User: My target is HesB, an Fe-S cluster assembly protein from Propionibacteriales, and I have a 92-residue minibinder for it. Where does the binder sit?

Target sequence: MLALTENVTEIVKHLTDEVPAVAGIRIATEPDGQSLSVSPADQAAPTDQVIEQDGATVYVDESATALLDDKVLDGGVDAEGNIEFALGQQA

Starting binder: QEFRDYSGLGRNYWIMRQRFRRLRELSPDGRTLELLMINEALAVDSNGRRRLLDRQEYRFPYTFRPGETESQMQLKYMKENPPRATLPPPPQ

In silico complex, binder last:
């Protein structure tokens, strides 16, 4: 299962507070099958893996579940408010 | 640094980011701006060396509604143009 850092759970909670229509973030593969994307989401798709941690919700598209099972998602916000995500390997 | 340090993730990780820059004012009241959206993805190897995987740039005019924050505008465009990263192929 994808692991989430505290940085990510704080980012997701901030997004849902800032924009009430946003329920969390969603990670999916792109149509090329080789790329991942991260976007705000208002609900789970029917086959999403749903990760709830510390009041934050992350949806993992069915196409990305196996790829992310051994990964860690981290993140941060810079001084201008830009959001970054980082993806690494679990130990 | 252009990106935060995520070396706590261990060796070999990816970074994805969406940024906006204001290029110029397009209206006399200052509410319409030309913006540049930049989506970037980087691979970081075990030596901390960064390699650009993908960069998308999009220039567009945007008129802020009264009370609309930059964060609200950015989330709208992130939904339509999410940051992405091409993962390296599995080892053979």
């Amino acid at each position: 299962m994808l692991a989430l850092t505290e940085n990510v759970t704080e980012i997701v909670k901030h997004l849902t507070d800032e924009v009430p229509a946003v329920a969390g973030i969603r990670i999916a593969t792109e149509p090329d099958g080789q790329s991942l994307s991260v976007s705000p989401a208002d609900q789970a798709a029917p086959t999403d893996q749903v990760i709830e941690q510390d009041g934050a919700t992350v949806y993992v598209d069915e196409s990305a579940t196996a790829l992310l099972d051994d990964k860690v998602l981290d993140g941060g916000v810079d001084a201008e408010g830009n959001i970054e995500f980082a993806l690494g390997q679990q130990a | 640094q252009e990106f935060r340090d995520y070396s706590g993730l261990g060796r070999n990780y990816w970074i994805m980011r969406q940024r906006f820059r204001r290029l110029r004012e397009l209206s006399p009241d200052g509410r319409t701006l030309e913006l540049l959206m930049i989506n970037e993805a980087l691979a970081v190897d075990s030596n901390g060396r960064r390699r650009l995987l993908d960069r998308q740039e999009y220039r567009f005019p945007y008129t802020f509604r009264p009370g609309e924050t930059e964060s609200q505008m950015q989330l709208k465009y992130m939904k339509e143009n999410p940051p992405r990263a091409t993962l390296p192929p599995p080892p053979q």

Advisor: It pairs with two target strands, one around Phe85 and one around Leu36. Its helix rests against target Leu15, Glu18, Val19 and Pro40, while binder Tyr6 and Leu9 cover the surface around target Asp74 and Ala86. All structures and outcomes here come from computation, not experiment.

User: Does binding survive I15F/R19E intact?

Advisor: No, it is predicted to weaken. Binder Phe15 rests on target Ala86, which Ile15 only grazes, and binder Glu19 lies against target Asn82 just as Arg19 does. Elsewhere, binder Met78 loses target Val38. These contacts do not show whether the bulkier ring or the reversed charge is responsible. The starting design remains the parent, the best so far and the base for the next trial.

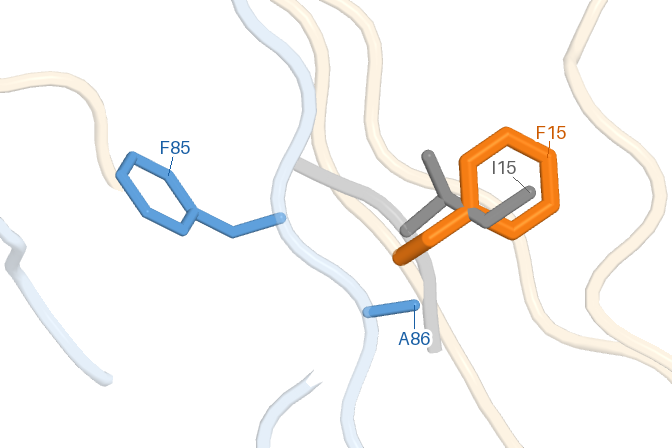
I15F beside target Phe85 and Ala86, with the old side chain gray, the new one orange and target residues blue. Only one of the repeated predictions is pictured each time, with dashes for its possible hydrogen bonds; the text follows the consensus of the predictions, so the two can differ.

User: Consider R84H. Does it raise, lower, or preserve binding?

Advisor: It preserves predicted binding, so the parent stays. Binder His84 keeps the arginine's contact with target Ser37 and adds target Glu30, suggesting that this strand position does not need a long, positive side chain.

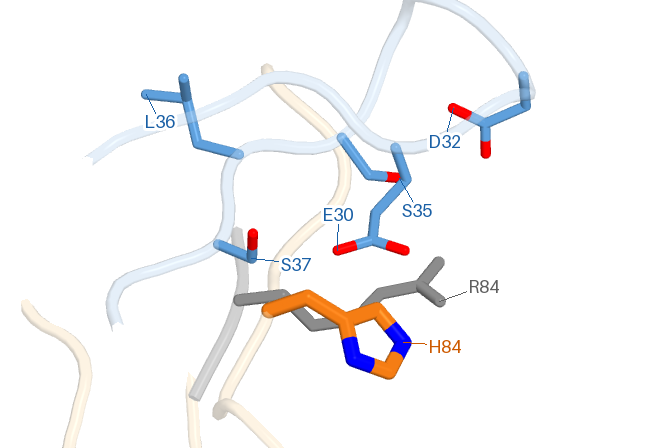
R84H near target Glu30, Ser35 and Ser37.

User: Does K79R/P83L represent an improvement?

Advisor: Yes, a predicted improvement, and it becomes the parent. On the binder helix, Arg79 lies against target Pro40 as the lysine does, and adds a salt bridge to target Asp42. Binder Leu83 retains the proline's backbone hydrogen bond with target Val38. Charge pairing may help, and leucine generally suits a strand better than proline, but neither substitution is tested alone.

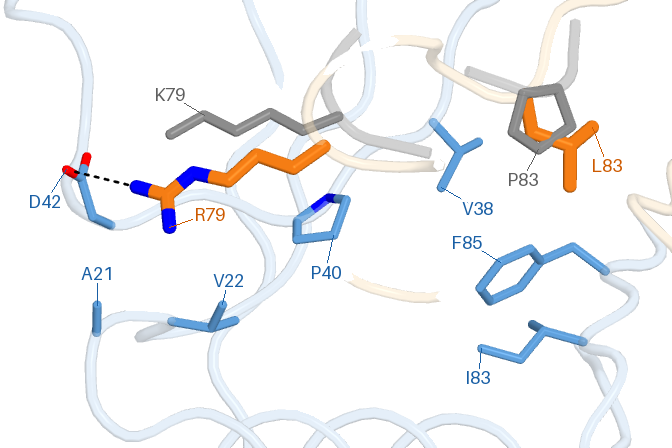
K79R/P83L with target Val38, Pro40, Asp42 and Phe85.

User: I'm deciding whether to order I15N/R79K. Does it bind better or worse than the parent?

Advisor: Worse; predicted binding drops. Binder Lys79 keeps both the contact with target Pro40 and the salt bridge to target Asp42. Binder Asn15, like Ile15, only brushes target Phe85 and Ala86. The contacts leave the drop unexplained, though asparagine may support the strand less well than isoleucine.

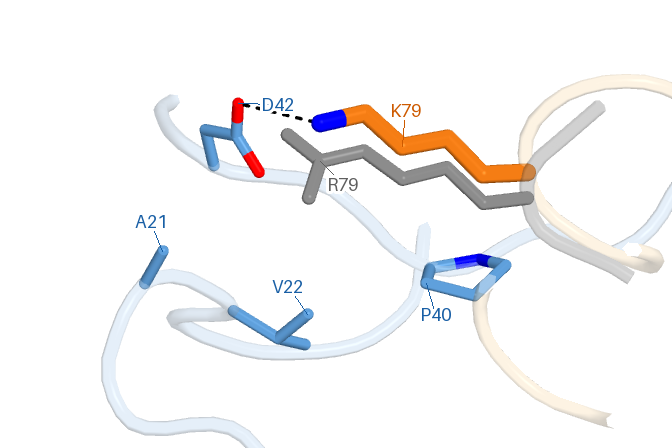
R79K near target Pro40 and Asp42.

User: Does binding survive S71T intact?

Advisor: Yes, and it is predicted to improve, so Thr71 joins the parent. Binder Ser71 hardly reaches target His14 and Glu18, whereas threonine at this helix position both presses against Glu18 and hydrogen-bonds to it. Its extra methyl group may fill space and orient the hydroxyl. Binder Gln72 also gains target Val19, although the salt bridge from binder Arg79 to target Asp42 disappears.

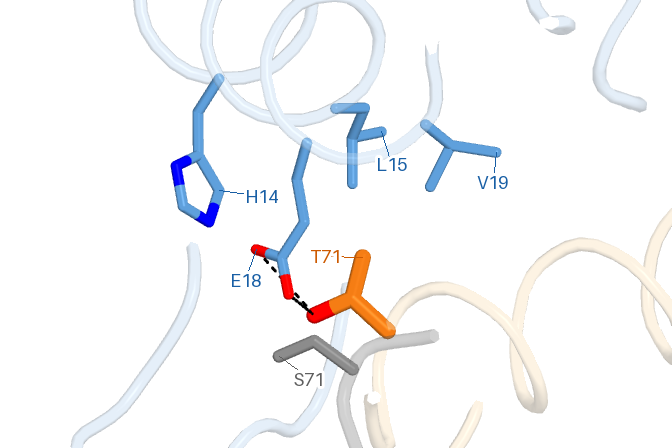
S71T beside target His14, Leu15, Glu18 and Val19.

User: Consider L75A. Does it raise, lower, or preserve binding?

Advisor: It preserves computed binding, and the parent keeps leucine. Binder Leu75 meets a hydrophobic patch of target Leu15, Val19 and Val22, of which alanine reaches only Val19. New hydrogen bonds, from binder Thr71 to target His14 and binder Arg79 to the backbone of target Ala21, may offset the lost packing.

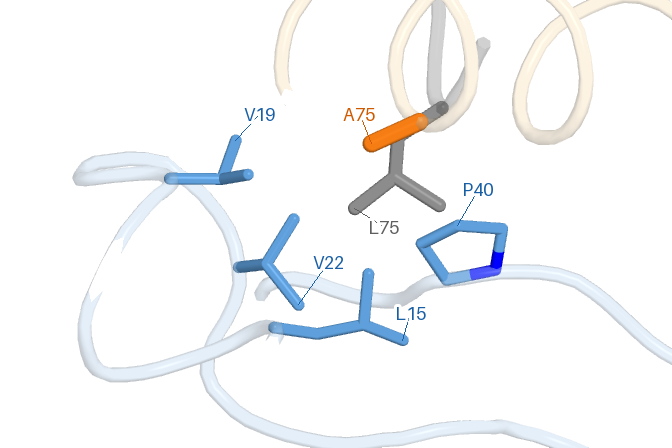
L75A facing target Leu15, Val19, Val22 and Pro40.

User: Is Y13W/R79K/P82M/L83R an improvement?

Advisor: No, a predicted regression. Binder Trp13 spreads over target Val72, Asp74 and Ala86 through Gly88, where Tyr13 makes scant contact. Binder Lys79 shifts from target Pro40 to Ser39, and binder Met82 trades target Ser39 for Val38 and Phe85. Binder Arg83 meets target Glu30 and Ser37, giving up leucine's backbone bond to target Val38 and its packing against Phe85. Binder Tyr6 also loses its hydrogen bond to target Gly76. Those losses may outweigh the added packing, but no single substitution can be blamed.

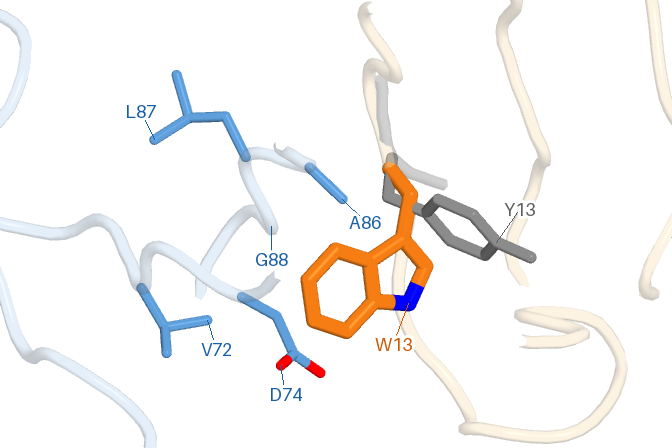
Y13W with target Val72, Asp74, Ala86, Leu87 and Gly88.

User: If I order Y13K/R19K/L75I/R79E, should I expect better or worse binding than the parent's?

Advisor: Neither; it is predicted to be about the same, and the parent stays. Binder Lys13 remains at the fringe, binder Lys19 keeps target Asn82, and binder Ile75 holds target Leu15 and Val19 while exchanging Val22 for Glu18 and Pro40. Binder Glu79 still touches target Pro40 but puts a negative charge near target Asp42, which this combination appears to tolerate.

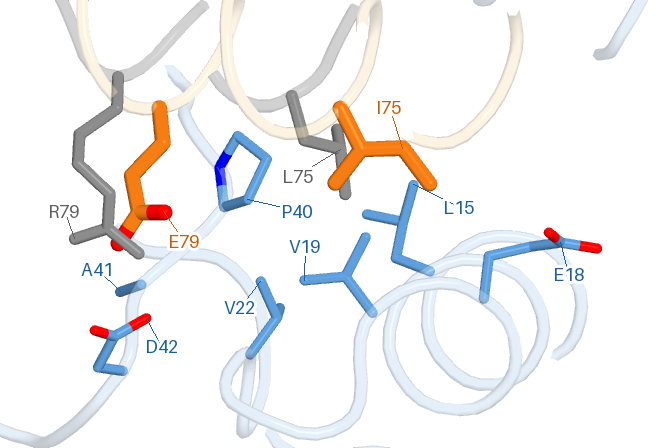
L75I/R79E near target Leu15, Val19, Pro40 and Asp42.

User: Does binding survive R19A intact?

Advisor: Yes, intact in the prediction, though the parent keeps arginine. Binder Ala19 still touches target Asn82, so the long, charged side chain at this strand position seems to contribute little.

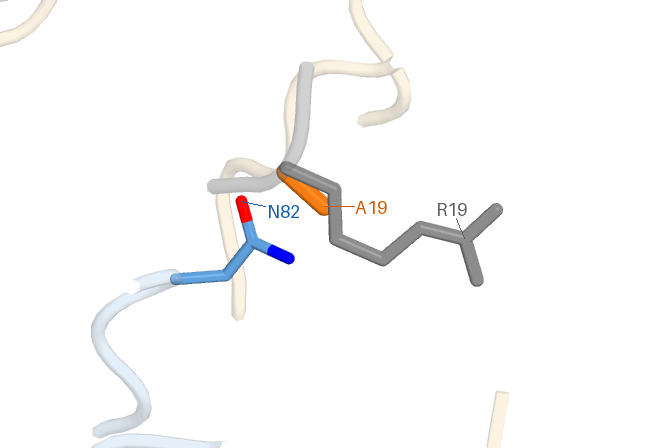
R19A beside target Asn82.

User: Consider L87P. Does it raise, lower, or preserve binding?

Advisor: It lowers predicted binding. Binder Leu87, in the loop after the last strand, makes a backbone hydrogen bond with target Gln34 and nestles against target Leu36 and Leu87. Proline loses all of this and merely skims target Gln34 and Ser35. It has no amide hydrogen to donate and less hydrophobic reach, and either could account for the decline.

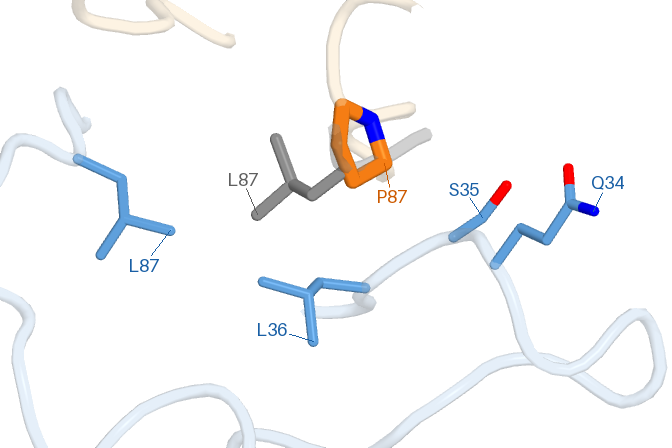
Binder L87P with target Gln34, Ser35, Leu36 and Leu87.

User: Does Y6S/L87I represent an improvement?

Advisor: No, a large predicted regression. From its loop, binder Tyr6 covers target Asp74, Gly75, Glu84 and Ala86, and hydrogen-bonds to target Glu84 and the Gly76 backbone. Serine keeps none of that, though binder Phe3 takes over some packing. Binder Ile87 retains the bond to target Gln34 and the contact with target Leu36, losing target Leu87. Removing tyrosine is the likelier cause, although this trial does not isolate it.

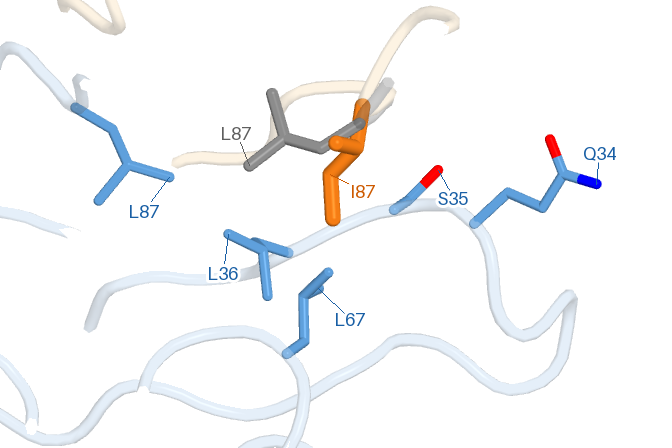
Binder L87I with target Gln34, Leu36, Leu67 and Leu87.

User: I'm thinking of ordering N47R/A85L. Does it bind better or worse than the parent?

Advisor: Neither; modelled binding is about the same, so the parent is unchanged. Binder loop position 47 has no lasting target contact with either residue. Binder Leu85 keeps alanine's backbone bond to target Leu36 and also reaches target Leu87, without evident benefit.

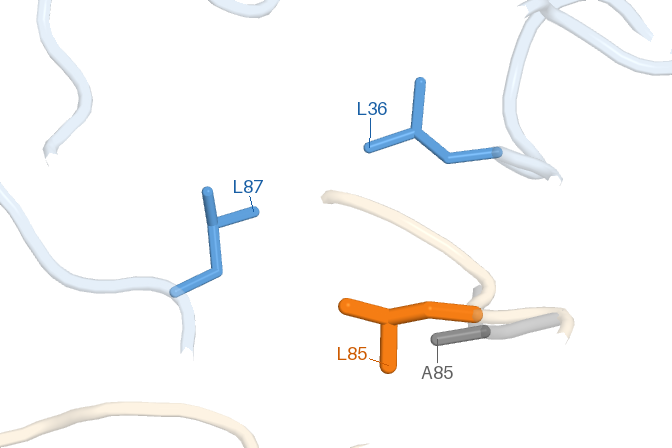
A85L beside target Leu36 and Leu87.

User: Does binding survive A85L alone?

Advisor: Yes, it is predicted to stay intact, and the parent again stands. The backbone bond to target Leu36 persists, this time without packing against target Leu87. Binder position 85 appears to work mainly through its backbone.

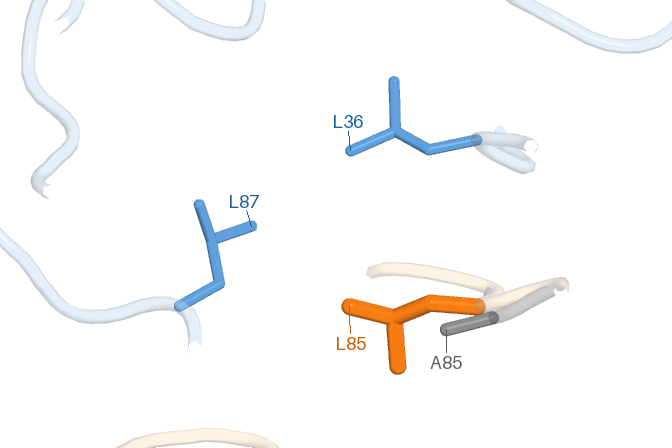
A85L alone, with target Leu36 and Leu87.

User: Consider Y13F/I38T/A85V/T86V. Does it raise, lower, or preserve binding?

Advisor: It preserves predicted binding and is not carried forward. Binder Phe13 stays peripheral, binder position 38 stays off the interface, and binder Val85 maintains the backbone bond to target Leu36. Binder Val86 lacks threonine's hydroxyl and loses the hydrogen bond to target Ser35, which seems dispensable in this combination.

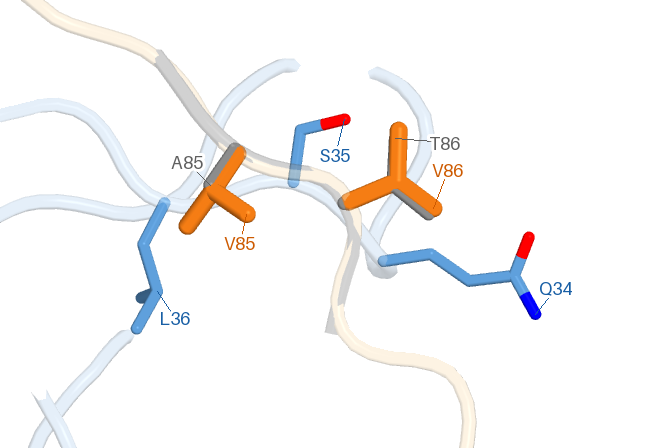
A85V/T86V along target Gln34, Ser35 and Leu36.

User: Is K76F/Y77M/A85L/P90L an improvement?

Advisor: Yes, a predicted improvement, and all four substitutions enter the parent. The contacts do not explain it. Binder helix positions 76 and 77 and loop position 90 make no consistent target contact before or after, and binder Leu85, neutral alone, keeps the same backbone bond to target Leu36. An effect on the binder's own conformation is possible.

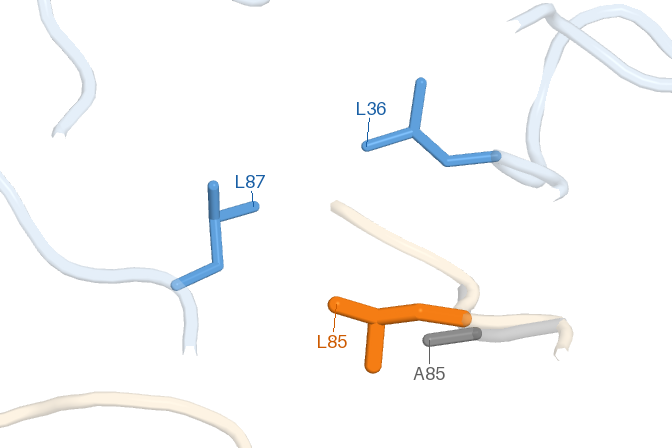
A85L from this combination, near target Leu36 and Leu87.

User: I'm deciding whether to order L75A/T86V. Better or worse than this parent?

Advisor: Neither; expected binding is about the same, and the parent stays. Binder Ala75 keeps target Val19 but gives up Leu15, Val22 and Pro40, while binder Val86 loses the hydrogen bond to target Ser35. New bonds from binder Gln72 and Arg79 to the backbones of target Glu18 and Ala21 may compensate.

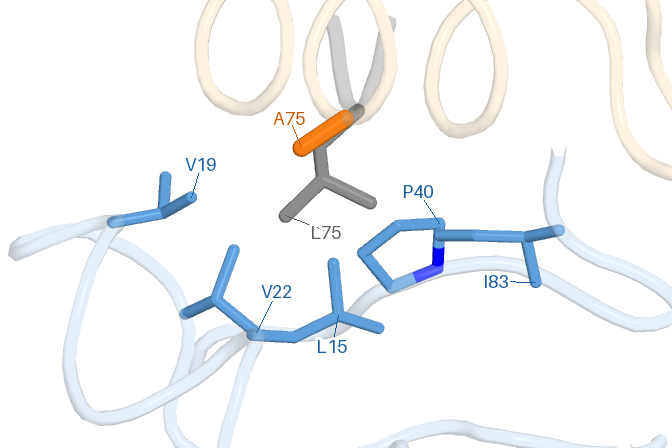
L75A among target Leu15, Val19, Val22, Pro40 and Ile83.

User: Does binding survive D54E/E80L intact?

Advisor: Yes, intact by prediction, with no gain to carry forward. Neither binder strand position 54 nor helix position 80 engages the target consistently, before or after, which fits the lack of effect.

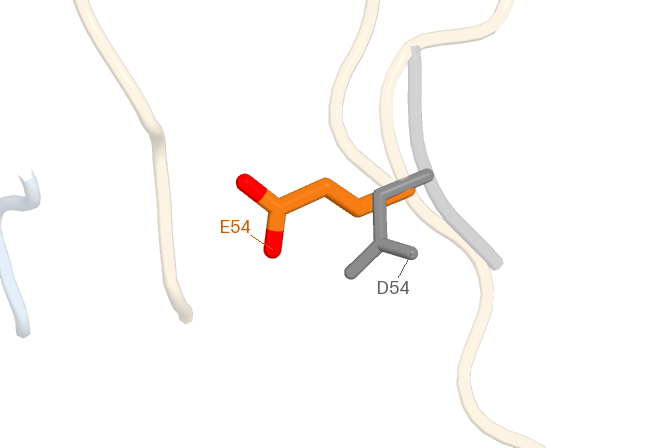
D54E, with no target residue close enough to draw.

User: Which design is best overall, and what does this target want from a binder?

Advisor: The best carries S71T/K76F/Y77M/K79R/P83L/A85L/P90L. It is predicted to bind far better than the start, with a confidently modelled interface.

Its sequence: QEFRDYSGLGRNYWIMRQRFRRLRELSPDGRTLELLMINEALAVDSNGRRRLLDRQEYRFPYTFRPGETETQMQLFMMRENPLRLTLPPLPQ

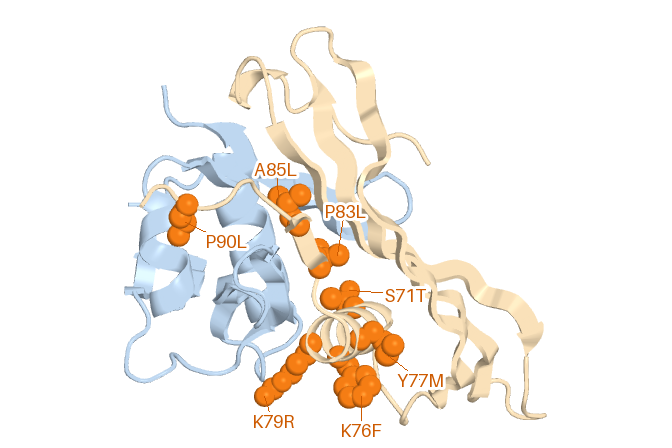
The whole final complex, with the target pale blue, the binder pale orange and side chains that differ from the start as orange spheres.

The predictions favor backbone pairing along both target strands: binder Trp14, Met16 and Gln18 with target Leu87, Phe85 and Ile83, and binder Leu83, Leu85 and Leu87 with target Val38, Leu36 and Gln34. Among side chains, they favor tyrosine at binder position 6 for its ring and hydroxyl, threonine at 71 against target Glu18, and leucine at binder position 87 against target Leu36. Binder Leu9 on target Val72 and the salt bridge from binder Arg17 to target Glu84 persist, but are never varied.

K79R/P83L and K76F/Y77M/A85L/P90L are favored only as sets. Binder positions 19 and 75 tolerate alanine, 84 tolerates histidine, and 85 accepts alanine, valine or leucine. The predictions argue against proline at binder position 87 and, on evidence from combined substitutions only, against shrinking binder Tyr6, replacing binder Ile15 with phenylalanine or asparagine, or disturbing the strand pairing at binder position 83.